# Side-chain swaps in a minibinder against a Microbacterium cupin domain

A loop leucine, the first of two in a row, stands out among the many charged residues of the binding site examined here. The target is an (S)-ureidoglycine aminohydrolase cupin domain-containing protein from Microbacterium, and the binder has 64 residues, with two helices joined by a loop.

Target sequence: MTAPVRPVHLPGPAALPLGPATVRADALTEGFREAEREDHLDLLNGLEVGVWEGTAGRFPARRDGYSEVCQILGGRATLHTDGGEPVELRAGDTIVMPTGWSGRWELHEPLRKLYVIVHDRRSPRGESSEVP

Starting binder sequence: GPLSPEEQEKQRDLAIVRDRLEHLKEQLAEAEAAISNGTPGPSQLRVRRLRRAIKAAEEVLAAN

Predicted starting complex, target first:
């Protein structure tokens, strides 16, 4: 008899403790700090779930090889898409950055988000998908 | 003899984990190169996440 598959529960993610804060070297704001906790890692299905927090500041970001769903739990930000229109974000909002997205985050105050990462489907080594 | 359906599924799953591991290593190599060159790129937090995922994948493969 195998153990039952159990759900992963994030009770009150807005207040869950995170790991140590670290300075983000590529930030556009000096001394920008970020922290996270990783609550679920499913290598077979390419799924990651956790909570992230950053201080006020700006930093570049891109989603190469994965998409990300972010639920804003607290704070305010402007998401700047390279070549696109900015999106204003606040607590309660959801934003999806599809695979290939590139831009920057501008946090107007400390911001906390629940994140869900879905890695792109990959073929066995040596295969590539055809792009029209 | 031919693999059972259960063993075939296990081998497909392991192949997926191997491919995921290769992709993770590529992403880590790109991130480490960007940091070394002083180029704007992934954060130290992303590097740590990549290393954690790589270790987990290697452990799965070593156990099978």
């Amino acid at each position: 008899m195998t153990a039952p598959v159990r759900p992963v529960h994030l009770p009150g993610p807005a207040a869950l403790p995170l790991g140590p804060a670290t300075v983000r070297a590529d930030a556009l704001t000096e001394g920008f700090r970020e922290a996270e906790r990783e609550d679920h890692l499913d290598l077979l299905n390419g799924l990651e779930v956790g909570v992230w927090e950053g201080t006020a500041g700006r930093f570049p970001a891109r989603r190469d090889g994965y998409s990300e769903v972010c639920q804003i739990l607290g704070g305010r930000a402007t998401l700047h898409t390279d070549g696109g229109e900015p999106v204003e974000l606040r607590a309660g909002d959801t934003i999806v950055m599809p695979t290939g997205w590139s831009g920057r985050w501008e946090l107007h105050e400390p911001l906390r988000k629940l994140y869900v990462i879905v890695h792109d489907r990959r073929s066995p080594r040596g295969e590539s998908s055809e792009v029209p | 003899g031919p693999l059972s359906p259960e063993e075939q599924e296990k081998q497909r799953d392991l192949a997926i984990v191997r491919d995921r591991l290769e992709h993770l290593k590529e992403q880590l190599a790109e991130a480490e190169a960007a940091i070394s060159n002083g180029t704007p790129g992934p954060s130290q937090l992303r590097v740590r996440r990549l290393r954690r995922a790589i270790k987990a994948a290697e452990e799965v493969l070593a156990a099978n």

All structures and outcomes come from computational prediction rather than measurement, so real binding may differ. Each variant makes one swap in the parent, which is the best binder up to that point.

## A57→S

As a result of A57→S, predicted affinity falls. In the parent, A57 on helix 2 rests against target L43, whereas the variant cannot be placed reliably on the target. A polar hydroxyl probably suits this leucine less well than a plain methyl group.

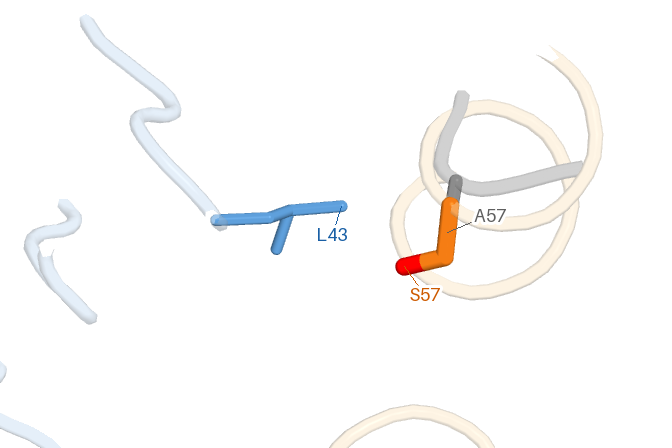
A57→S beside target L43, with the old side chain in gray, the new one in orange and target residues in blue. Only one of the repeated predictions is pictured each time, with dashes for its possible hydrogen bonds; some don't hold up in repeat predictions, and the text doesn't count them.

## A57→Y

A57→Y is expected to weaken binding. Again, no dependable bound arrangement emerges. Taken with the serine result, this suggests that the spot beside target L43 calls for something both small and nonpolar. The parent keeps A57.

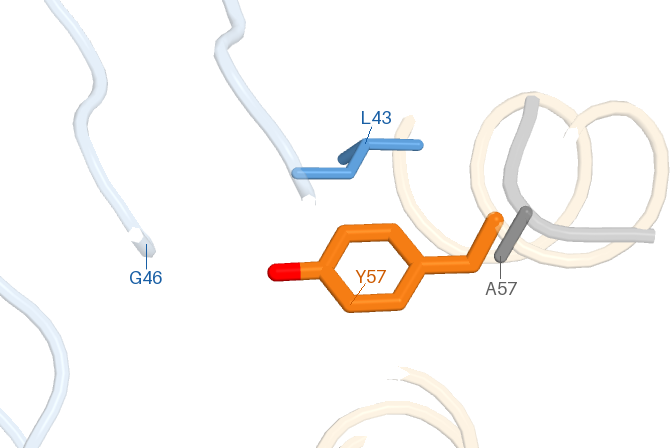
A57→Y with target L43 and G46.

## R46→E

The predicted affinity class for R46→E is essentially unaltered. R46 on binder helix 2 lies against target Y66, while glutamate only grazes target R24 and Y66. Elsewhere, binder D19 gains contact with target R122. The positive charge appears dispensable, but the swap is not carried forward.

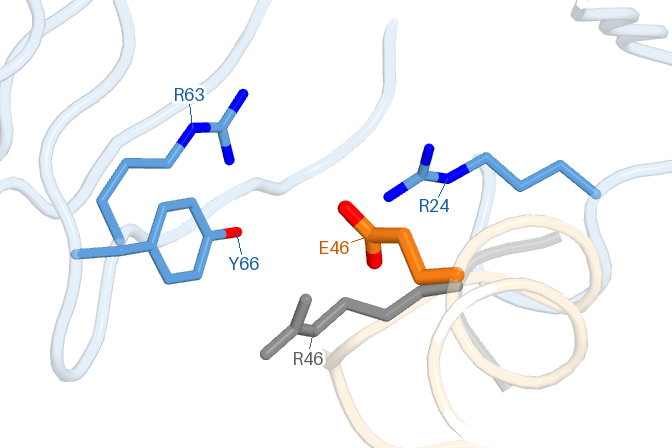
R46→E with target R24, R63 and Y66.

## P42→H

Modelled affinity after P42→H is greatly improved. P42, in the binder loop, hardly reaches target D26. H42 hydrogen-bonds to D26 through its backbone and leans on target R62. The backbone of binder G41 also bonds to D26, and binder R49 gains a salt bridge with target E48, although binder H23 loses its hydrogen bond to target R122.

Proline has no backbone NH, so replacing it plausibly supplies a donor for the aspartate. This variant becomes the parent.

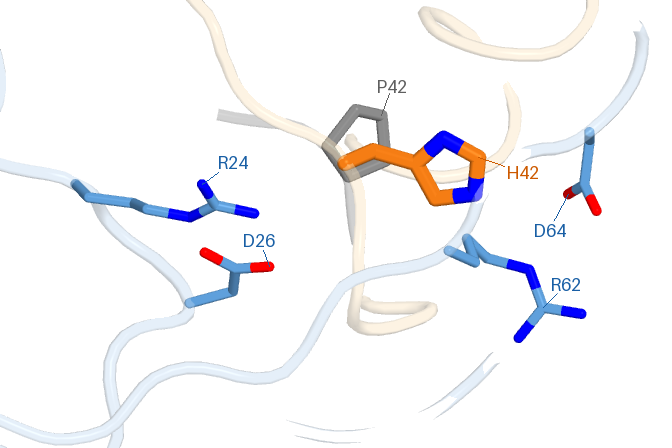
P42→H with target R24, D26, R62 and D64.

## V17→W

In predicted binding, the V17→W variant is impaired. V17 on binder helix 1 only brushes target L44. Tryptophan reaches target L43, while binder A57 loses contact with that leucine. Binder H23 gains a hydrogen bond to target H119, but binder E30 approaches the similarly charged target D64. The bulky ring may shift how the helices sit, and V17 stays.

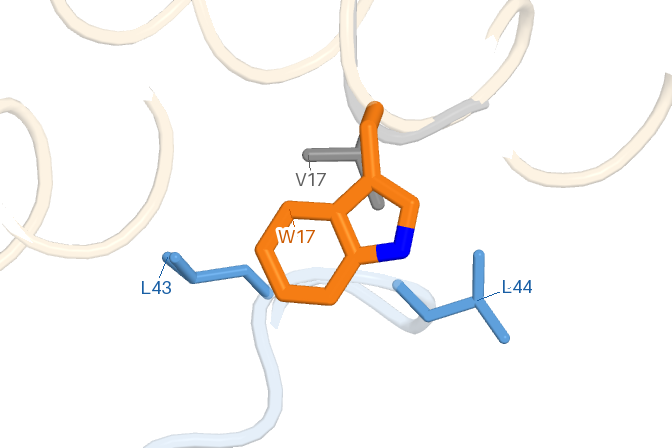
V17→W with target L43 and L44.

## H42→V

In a word, the prediction for H42→V is better. Valine gives up the histidine's contact with target R62 but keeps the backbone hydrogen bond to target D26. Binder G41 gains a backbone-to-backbone bond with R62, while binder R20 loses contact with target G46.

Since both histidine and valine outperform proline, the free backbone NH is the likely common benefit, and valine may also let the loop settle closer. V42 is carried forward.

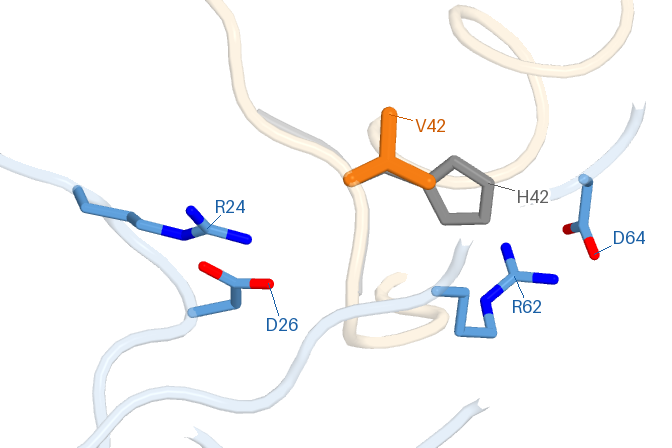
H42→V with target R24, D26, R62 and D64.

## R48→M

With R48→M, computed affinity is neither appreciably gained nor lost. R48 on binder helix 2 has only marginal contact with target T22 and E38, and methionine has no lasting partner, so little seems to be at stake. The parent stands.

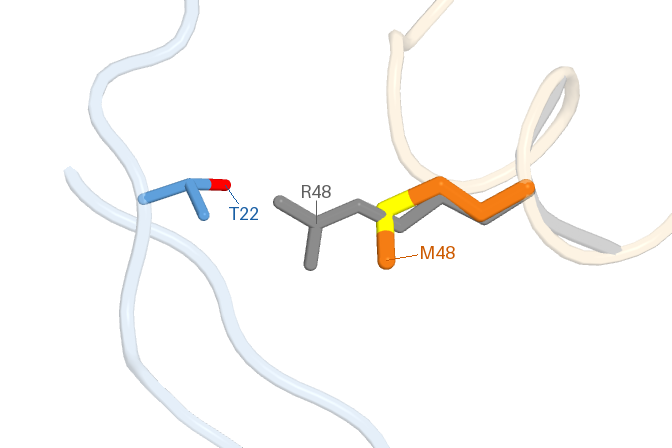
R48→M with target T22.

## P40→Y

P40→Y is predicted to weaken binding. In the parent's loop, P40 sits against target P60, and its backbone hydrogen-bonds to target R62. Tyrosine loses both interactions and merely skims target D26 and R62. Proline's compact, rigid ring may hold this part of the loop in register, and it is retained.

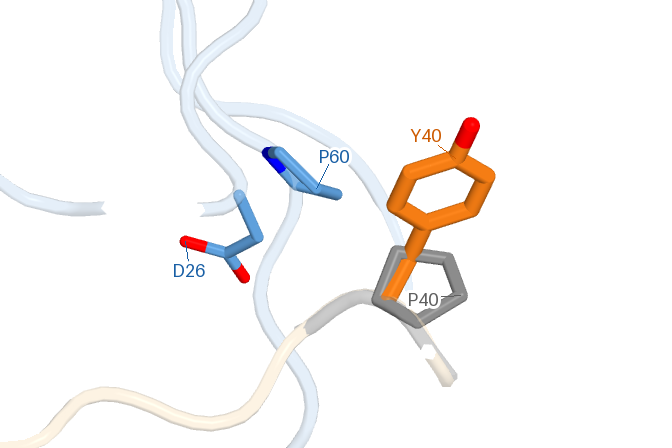
P40→Y with target D26 and P60.

## E22→R

E22→R stays in about the same predicted affinity class. E22 on binder helix 1 forms a salt bridge with target R122 in the current parent, whereas arginine only glances off target S128. The bridge apparently adds little, and the swap is not adopted.

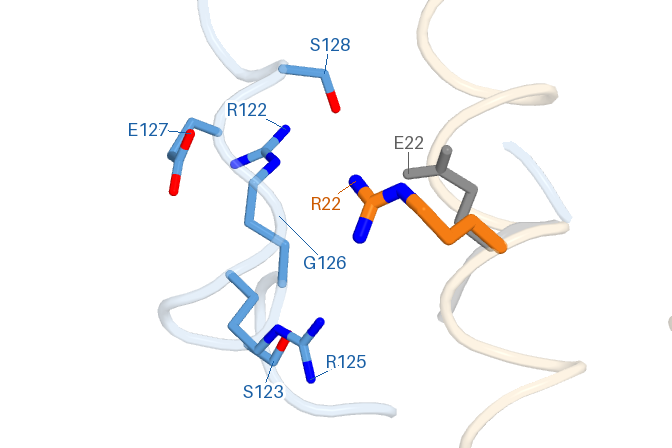
E22→R with nearby target residues, including R122, R125 and S128.

## P40→D

Expected affinity after P40→D is reduced. Aspartate keeps the loop's contact with target P60, but it loses the backbone bond to target R62 and brings a negative charge near target D26. Repulsion may contribute, although the lost bond is what this variant shares with the tyrosine one. P40 stays.

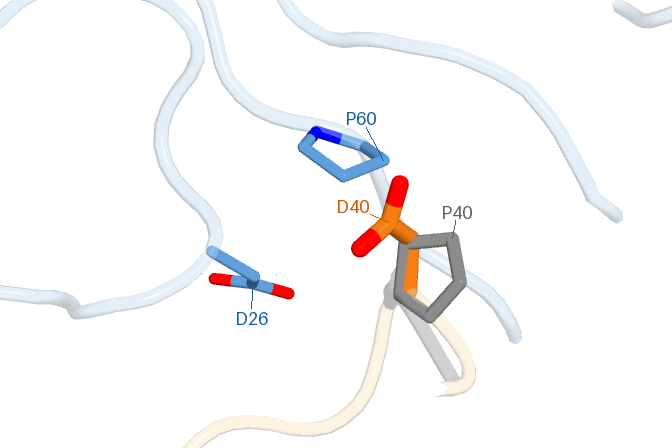
P40→D with target D26 and P60.

## R20→F

For modelled binding, the R20→F variant is improved. R20 on binder helix 1 hydrogen-bonds to the backbone of target L43. Phenylalanine trades that bond for packing against target L43, G46 and H119. Binder H23 also settles against target G65 and H119, forming a hydrogen bond to the latter.

A flat, nonpolar ring plausibly fits the space that a glycine leaves beside the leucine and histidine. This variant becomes the parent.

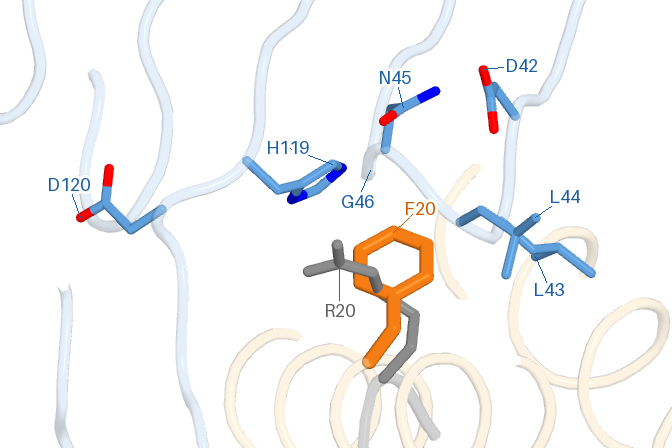
R20→F with surrounding target residues, including L43, G46 and H119.

## F20→W

Put briefly, the prediction for F20→W is far worse. Tryptophan hydrogen-bonds to the target backbone at L43 and L44 and contacts target L44, N45, G46, H119 and D120. However, neither the ring nor binder V60 now packs against L43, and binder H23 loses target G65.

The larger ring may wedge neighboring parts of the interface apart, though the contacts alone do not explain the size of the drop. F20 is retained.

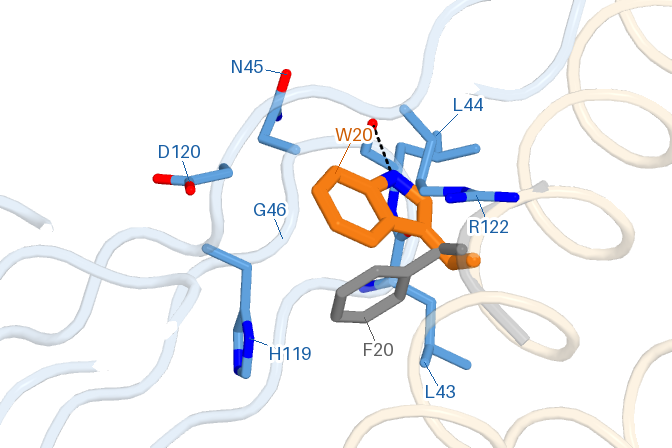
F20→W with surrounding target residues, including L43, L44, G46 and H119.

## D19→L

As a result of D19→L, predicted affinity shows no clear gain or loss. D19 on binder helix 1 lightly touches target S123 and P124, and leucine makes similarly faint contact with target R122. The position seems too peripheral to reward a nonpolar side chain, and D19 stays.

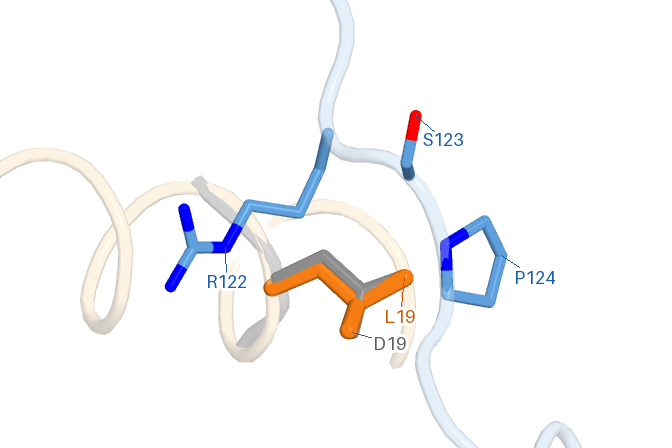
D19→L with target R122, S123 and P124.

## R48→P

R48→P is expected to leave binding much as it is. Neither residue holds a stable target contact from helix 2. Binder H23 and Q27 gain hydrogen bonds to the backbones of target G65 and D64, respectively, and binder Q44 meets target A25, without net benefit. Proline usually strains a helix, and the contacts do not establish why it is tolerated here. The parent keeps R48.

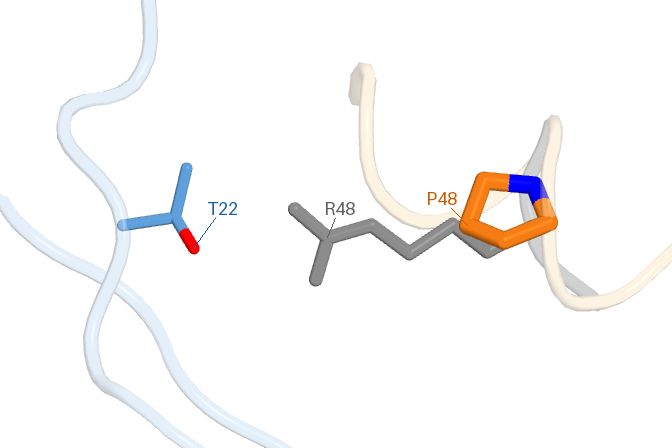
R48→P with target T22.

## E26→K

The computed affinity class for E26→K is effectively unaltered. E26 on binder helix 1 pairs with target R122, while lysine finds no consistent partner. Salt bridges at an interface edge compete with water, which may explain why this one is expendable. The swap is not kept.

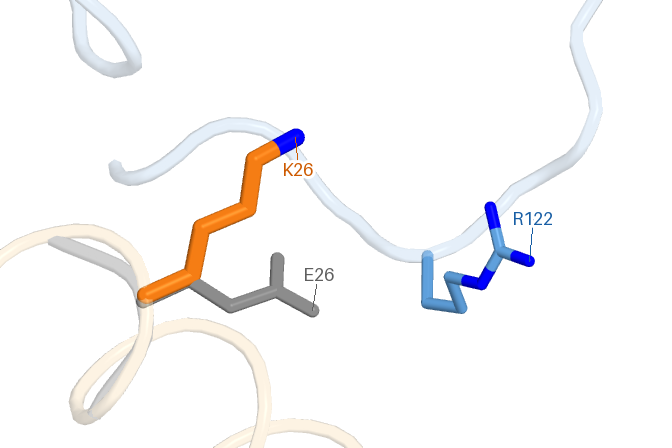
E26→K with target R122.

## F20→V

Predicted affinity after F20→V is reduced. Where phenylalanine covers target L43, G46 and H119, valine scarcely reaches L43. Binder H23 also loses its interactions with target G65 and H119. Nonpolar character alone seems insufficient without the reach of the ring, and F20 stays.

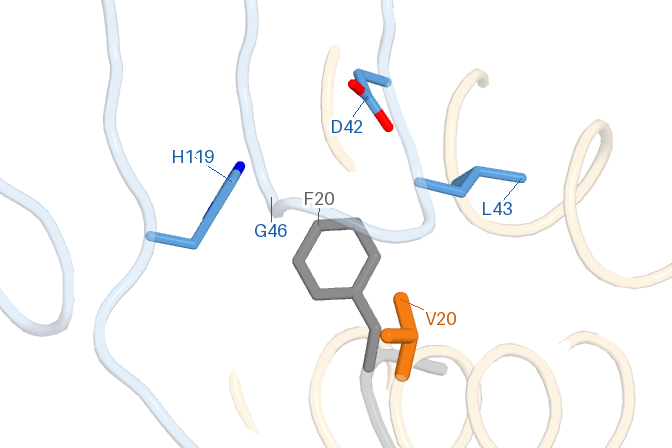
F20→V with target D42, L43, G46 and H119.

## E26→I

In a word, the modelled effect of E26→I is neutral. Isoleucine removes the salt bridge with target R122 and forms no persistent contact in its place. As with lysine, the charge at this position appears to matter little, and the parent stands.

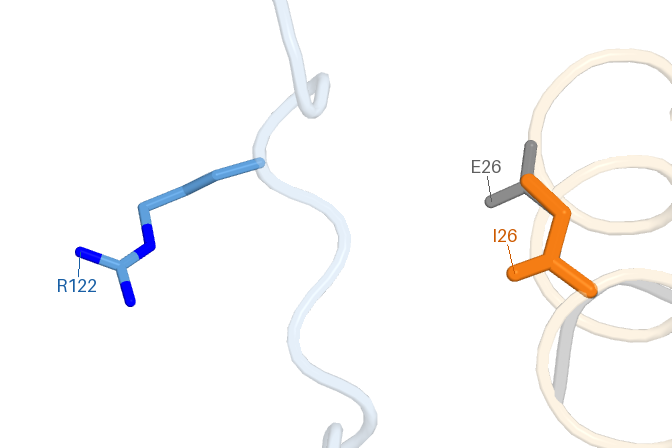
E26→I with target R122.

## The design with R20→F and P42→V

The best design overall carries F20 and V42. Its predicted binding is far better than that of the starting binder, and its interface is modelled with confidence.

Final binder sequence: GPLSPEEQEKQRDLAIVRDFLEHLKEQLAEAEAAISNGTPGVSQLRVRRLRRAIKAAEEVLAAN

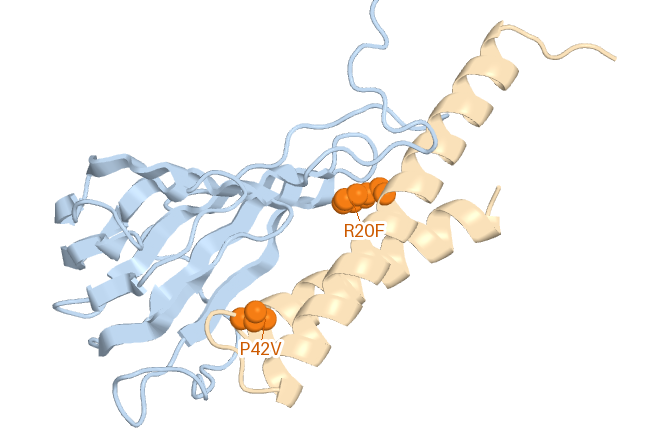
The whole complex, with the target in pale blue, the binder in pale orange and the changed side chains, F20 and V42, as orange spheres.

## What the target wants from a binder

The predictions favor closely fitted nonpolar packing around the target's leucines. Binder F20, A57 and V60 gather around target L43, while binder D13 and I16 meet target L44 and binder A53 meets target L41. Among the residues tried, position 20 does best with phenylalanine, which also appears to help binder H23 engage target H119. Position 57 does best with alanine.

In the binder loop, the predictions favor backbone hydrogen bonds to target D26 and R62, with proline at 40, the existing glycine at 41 and a residue with a free NH at 42, where valine outranks histidine. Binder S43, L45, R49 and R52 meet the acidic surface formed by target E34, E36, E38 and E48. The arginines complement its charge, although no variant tests these positions.

Swaps at binder positions 19, 22, 26, 46 and 48 make little predicted difference, even when they break a salt bridge. The predictions disfavor tryptophan at 17 and especially at 20, valine or arginine at 20, tyrosine or aspartate at 40, proline at 42, and serine or tyrosine at 57.